# Substitutions in a minibinder against an MqsA family antitoxin

The target was a bacterial type II toxin-antitoxin system MqsA family antitoxin.

Target sequence: MSDTSQICPICGGKKTKGKTTLSADLGSGVVVVREVEATICSQCGEEWIDDATARKLEDIVNDARVRQLQVEVAAMK

Starting binder sequence: PKELLEFVREYYQKYLNLPDEERFAAAREFLIELMKRQGLNPEEQGIPFFKNVEEIDRFFEKVIKYKEN

The two are predicted to dock like this:
Amino acid sequence: MSDTSQICPICGGKKTKGKTTLSADLGSGVVVVREVEATICSQCGEEWIDDATARKLEDIVNDARVRQLQVEVAAMK
Amino acid sequence: PKELLEFVREYYQKYLNLPDEERFAAAREFLIELMKRQGLNPEEQGIPFFKNVEEIDRFFEKVIKYKEN
């Protein structure tokens, strides 16, 4: 259920739902997460993720950091 | 309007003095407050995911650019 069109907090443009690939720098390595659901501003291009998705990303990143992975590619699916 | 811009500028100055490991949390706090001050709901809006500190720095510059009018 859509709560209506989203307005970008930065530029006032319209955000639309899409999928993106995000990465995080671990210092000694990198984690790439594919198929992340986001809303993407059509005007400024900023990509926004909800809290549940952000928590999943944080878990993935933290796990990779604890395991000292140099390169990790995961899919959010 | 002038109060929002003052908030952004003041927070950016504070942000610039933070060590890198604190900048991710600061960016999140900033965004939540920025949204609330505009009458937006942070839970409905979401938040950007930053790859590294450089992307956070660029994000702040983008926000200031758009809010200065």

All structures and binding outcomes here were computed, not measured.

## Round 1

Met35Gln in binder helix 2, Gly46Gln in the following loop and Lys67Phe in helix 3 were together predicted to destabilize the complex. Gln46 added hydrogen bonds to target Lys15 and Thr39, but Gln35 lost methionine's packing against target Trp48. Phe67 gave up lysine's hydrogen bond to the target Pro9 backbone and its contact with Ile10. The losses apparently outweighed the gains, and the starting sequence remained the working design.

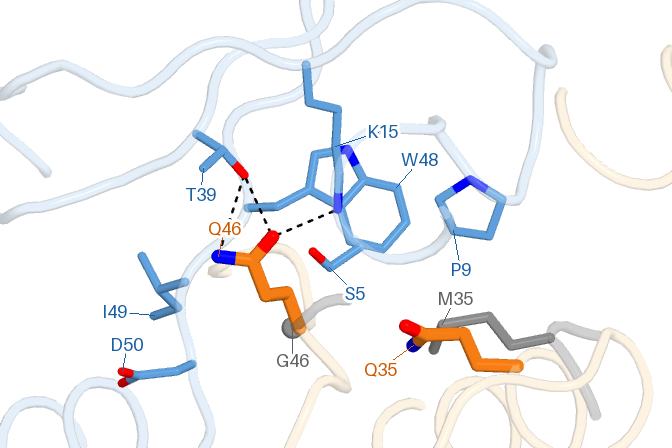
Gly46Gln and Met35Gln, with old side chains gray, new ones orange, and target residues including Pro9, Lys15, Thr39 and Trp48 blue. The close-ups each come from a single predicted structure, whose polar contacts are dashed; only those that persist from model to model count as bonds in the text.

## Round 2

The loop substitutions Glu44Asp and Gln45Leu, with Tyr66Phe in helix 3, underperformed in silico and were dropped. Binder Gln45 had hydrogen-bonded to target Lys15 and the Ile7 backbone, which a leucine side chain cannot do. That may have mattered, but the variant could not be placed reliably on the target.

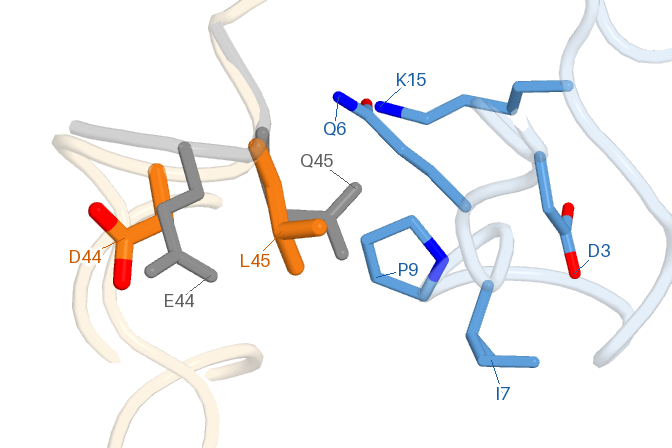
Gln45Leu and Glu44Asp near target Gln6, Ile7, Pro9 and Lys15.

## Round 3

With Glu44Val in the loop and Val63Tyr in helix 3, the binder was predicted to bind worse. Originally, the Glu44 backbone bonded to target Gln6, and Val63 rested against target Ile10. Tyrosine might have crowded that spot, though the new geometry was too uncertain to tell. Neither substitution was kept.

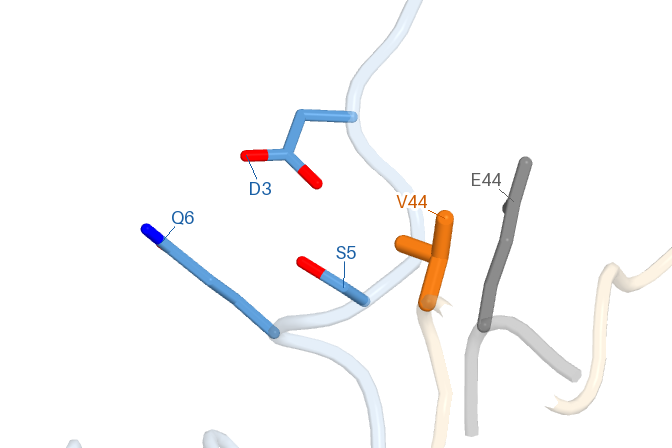
Glu44Val with target Asp3, Ser5 and Gln6.

## Round 4

Phe59Ile in helix 3 was predicted to be harmless, but offered no gain and was not adopted. Isoleucine touched target Ile10 and Glu46 as phenylalanine had, suggesting that this packing did not require an aromatic ring.

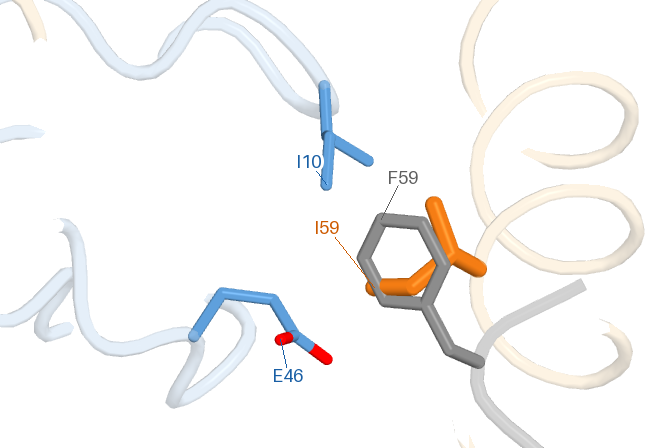
Phe59Ile beside target Ile10 and Glu46.

## Round 5

Lys67Phe alone was predicted to be harmful and was set aside. Lysine offered both a hydrocarbon stem for target Ile10 and a hydrogen bond donor for the Pro9 backbone. A phenyl ring lacks that donor, a plausible cause, although no dependable model of this complex emerged.

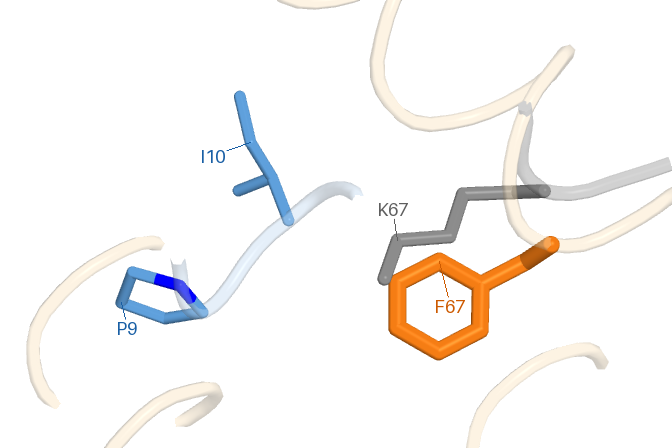
Lys67Phe beside target Pro9 and Ile10.

## Round 6

Arg28Lys and Gln38Asn in helix 2, plus Leu40Ala in the loop, were predicted to destabilize the complex severely. In the working design, which was retained, Arg28 formed a salt bridge with target Asp51, while Gln38 bonded to the target Pro9 backbone and Leu40 lay against that proline. Shorter side chains may have failed to reach these partners, but their placement was unresolved.

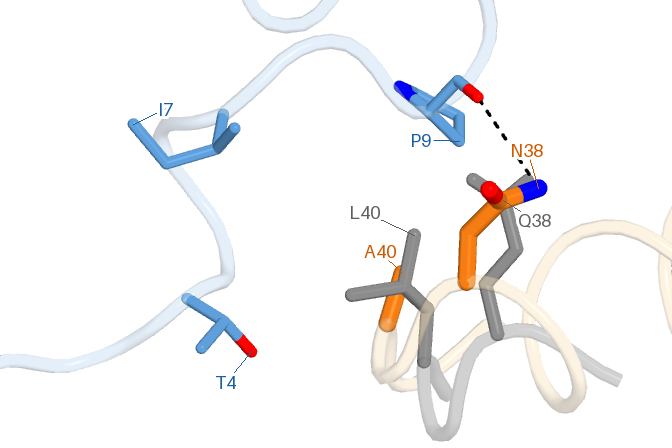
Gln38Asn and Leu40Ala near target Thr4, Ile7 and Pro9.

## Round 7

A variant with Leu40Val, Phe49Leu and Lys51Leu, all in the loop, was predicted to bind worse and was discarded. Binder Phe49 had covered a hydrophobic patch of target Leu22, Ala24, Ile49 and Leu57. Leucine perhaps filled it less well, but with three changes and no trustworthy arrangement, the cause stayed open.

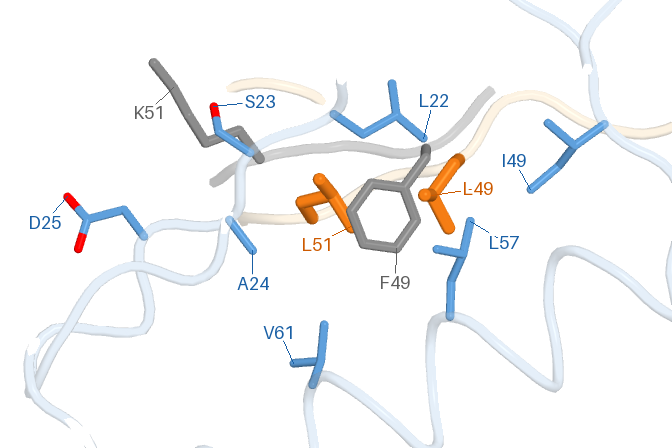
Phe49Leu and Lys51Leu with target Leu22, Ser23, Ala24, Ile49 and Leu57.

## Round 8

Gln38Ala in helix 2, combined with Phe59His and Tyr66Ile in helix 3, underperformed badly in silico and was rejected. Alanine could not supply glutamine's hydrogen bond to target Pro9, and histidine put a more polar ring where phenylalanine had met target Ile10. Either could have hurt; the binding mode was too uncertain to say.

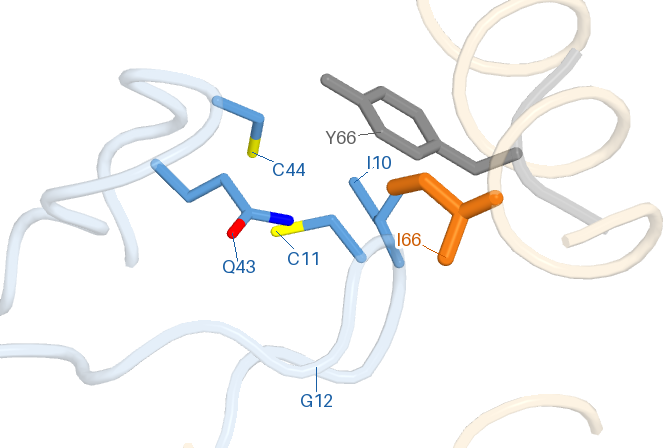
Tyr66Ile, laid onto the earlier design's pose, near target Ile10, Cys11 and Cys44.

## Round 9

Tyr66Ala in helix 3 was predicted to bind about equally well, leaving the working design unchanged. Alanine still touched target Ile10 but no longer reached Cys11 or Cys44, while binder Lys67 gained a hydrogen bond to the Ile10 backbone. The tyrosine ring appeared dispensable.

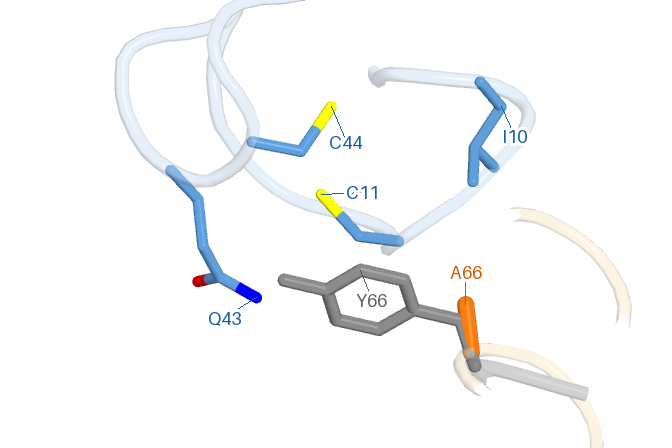
Tyr66Ala with target Ile10, Cys11, Gln43 and Cys44.

## Round 10

Met35Gln in helix 2 and Gly46Gln in the loop were predicted to stabilize the complex greatly, and both entered the working design. Where glycine had only grazed the target, Gln46 lay against Trp48 and Ile49 and hydrogen-bonded to Lys15 and Thr39. Gln35 kept contact with target Pro9 but lost Trp48, and binder Leu31 and Leu34 also settled against Pro9.

Glutamine's length and amide tip plausibly suited the mixed surface facing position 46, though neither substitution was tested alone. Round 1 differed only by Lys67Phe, which had evidently masked the pair's benefit.

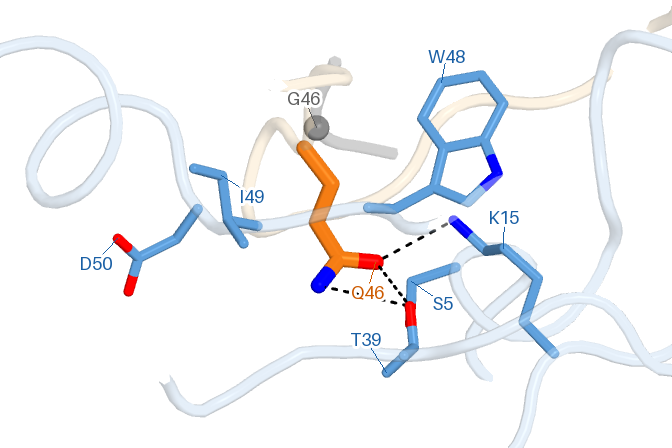
Gly46Gln among target Lys15, Thr39, Trp48 and Ile49.

## Round 11

Ile47Val in the loop and Lys67Arg in helix 3 underperformed the new working design in silico and were not kept. Val47 preserved the backbone pairing with target Ile49, and Arg67 still bonded to the backbones of target Pro9 and Ile10. These contacts did not explain the decline, although elsewhere binder Leu31 lost touch with Pro9.

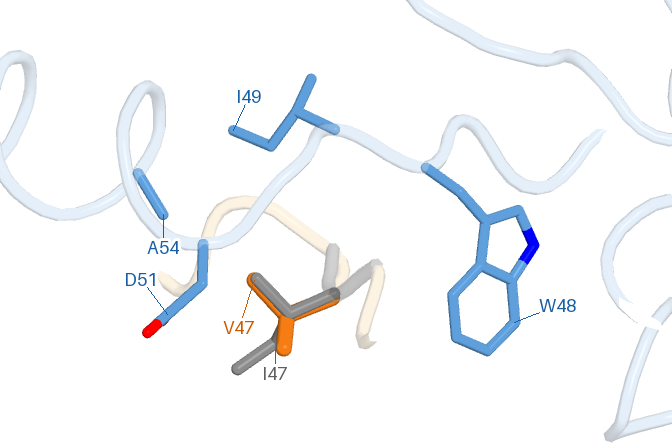
Ile47Val near target Trp48, Ile49, Asp51 and Ala54.

## Round 12

Together, Arg28Ala in helix 2 and Leu40Phe in the loop were predicted to be harmful and were dropped. Alanine forfeited arginine's salt bridges to target Asp51 and Glu58, whereas Phe40 met target Thr4, Ile7 and Pro9 as leucine had. Lost charge pairing seemed the likelier cause, but binder Leu31 and Leu34 also came away from Pro9.

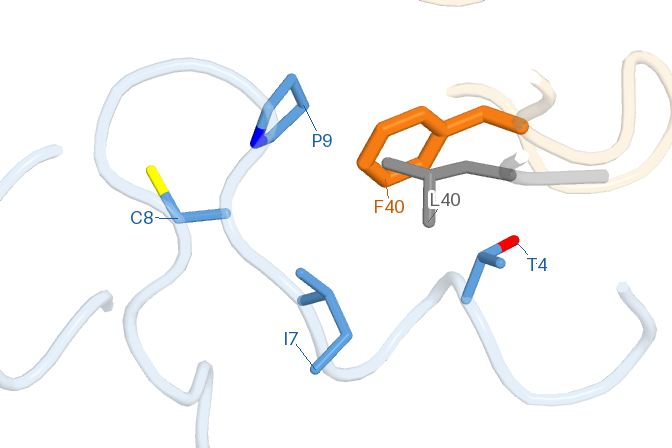
Leu40Phe beside target Thr4, Ile7, Cys8 and Pro9.

## Round 13

The helix 3 pair Phe59Met and Lys62Tyr was predicted to bind far worse and went no further. Both new side chains merely brushed target Ile10. Gone were phenylalanine's packing against target Trp48, and lysine's salt bridge to target Glu46 and hydrogen bond to the Cys44 backbone. The helix had probably lost much of its grip.

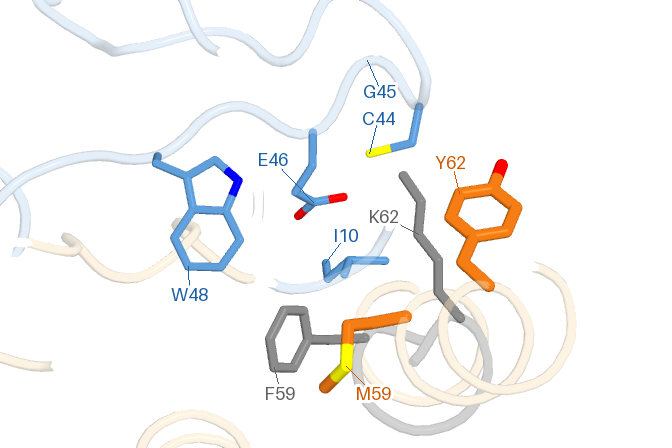
Lys62Tyr and Phe59Met with target Ile10, Cys44, Glu46 and Trp48.

## Round 14

Ile32Lys in helix 2 was predicted to be helpful and was carried forward. Neither residue made a lasting contact with the target, so the effect was presumably indirect. Elsewhere, binder Phe24 gained packing against target Glu58, and binder Phe49 against target Val61.

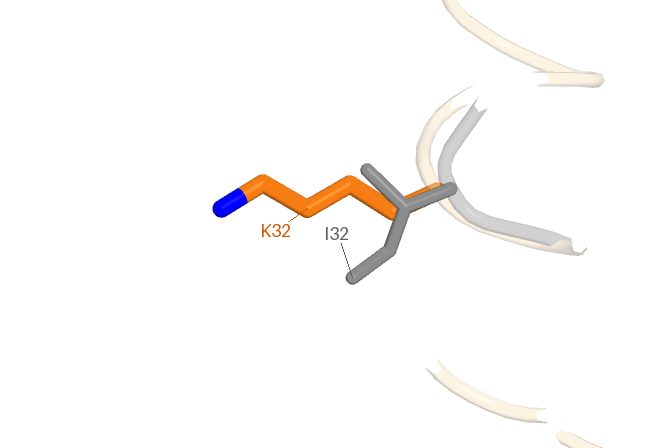
Ile32Lys, with no target residue close enough to be drawn.

## Round 15

Phe24Tyr in helix 2, Lys51Ala in the loop and Tyr66Ala in helix 3 outperformed the working design in silico and were all adopted. Tyr24 stayed against target Glu58. Ala51 lost lysine's contacts with target Ser23, kept Ala24, and bonded through its backbone to target Arg65. Ala66 again touched only target Ile10. Removing a positive charge near Arg65 may have helped, but no substitution could be credited individually.

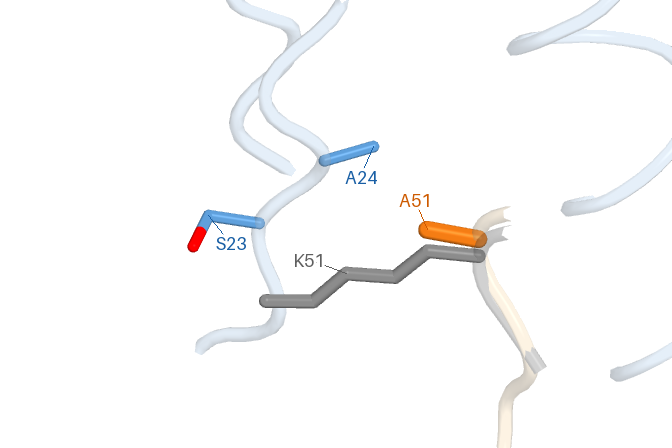
Lys51Ala beside target Ser23 and Ala24.

## Round 16

Lys67Tyr in helix 3 was predicted to destabilize the complex and was rejected. Lysine had bonded to the backbones of both target Pro9 and Ile10; tyrosine kept the first bond but only leaned against Ile10. A flexible amine seemed to suit this site better than a ring.

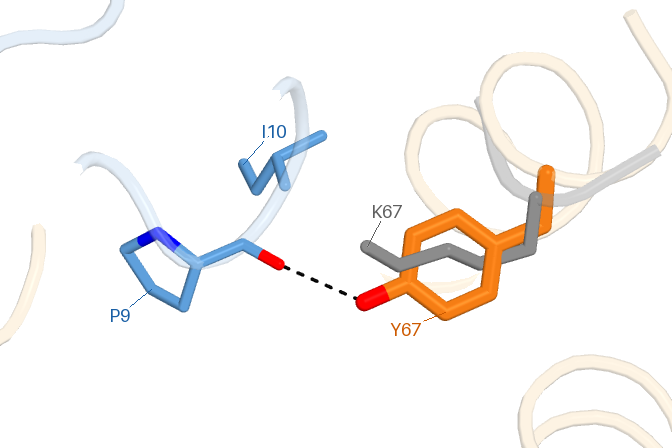
Lys67Tyr beside target Pro9 and Ile10.

## The final design

The best design came from round 15 and carried Phe24Tyr, Ile32Lys, Met35Gln, Gly46Gln, Lys51Ala and Tyr66Ala. It was predicted to bind far better than the start, with a confidently modelled interface.

Final sequence: PKELLEFVREYYQKYLNLPDEERYAAAREFLKELQKRQGLNPEEQQIPFFANVEEIDRFFEKVIKAKEN

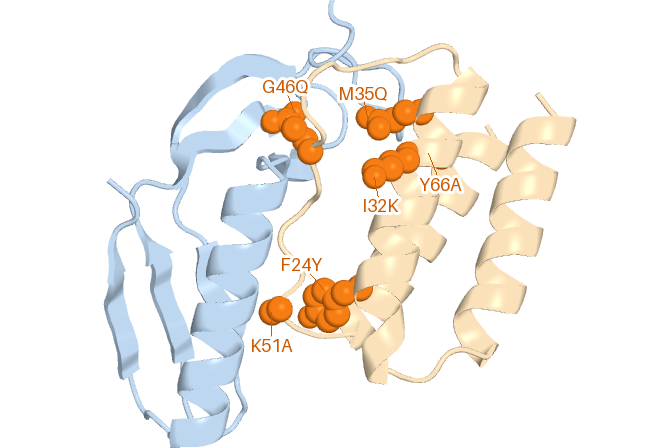
The whole final complex, with the target pale blue, the binder pale orange and side chains that differ from the start as orange spheres.

## What the target wanted from a binder

The predictions favored nonpolar packing around target Pro9 and Ile10, supplied by binder Leu34, Leu40, Phe59 and Val63, with Gln38 and Lys67 donating hydrogen bonds to the target backbone there. Position 59 tolerated isoleucine, and alanine sufficed at 66.

In the binder loop, they favored glutamine at 46, introduced alongside Gln35, to reach target Lys15 and Thr39. Binder Ile47 provided backbone pairing with target Ile49, and Phe49 a large hydrophobic group for target Leu22, Ala24, Leu57 and Val61. Long cationic side chains complemented the target's acids: binder Arg28 met Asp51 and Glu58, and binder Lys62 met Glu46. Lysine was also preferred to isoleucine at 32, away from direct contact.

The predictions disfavored phenylalanine and tyrosine at binder position 67. Shortening Arg28, Gln38 or Phe49 and replacing Lys62 also looked risky, although those changes were only tried in combination with others.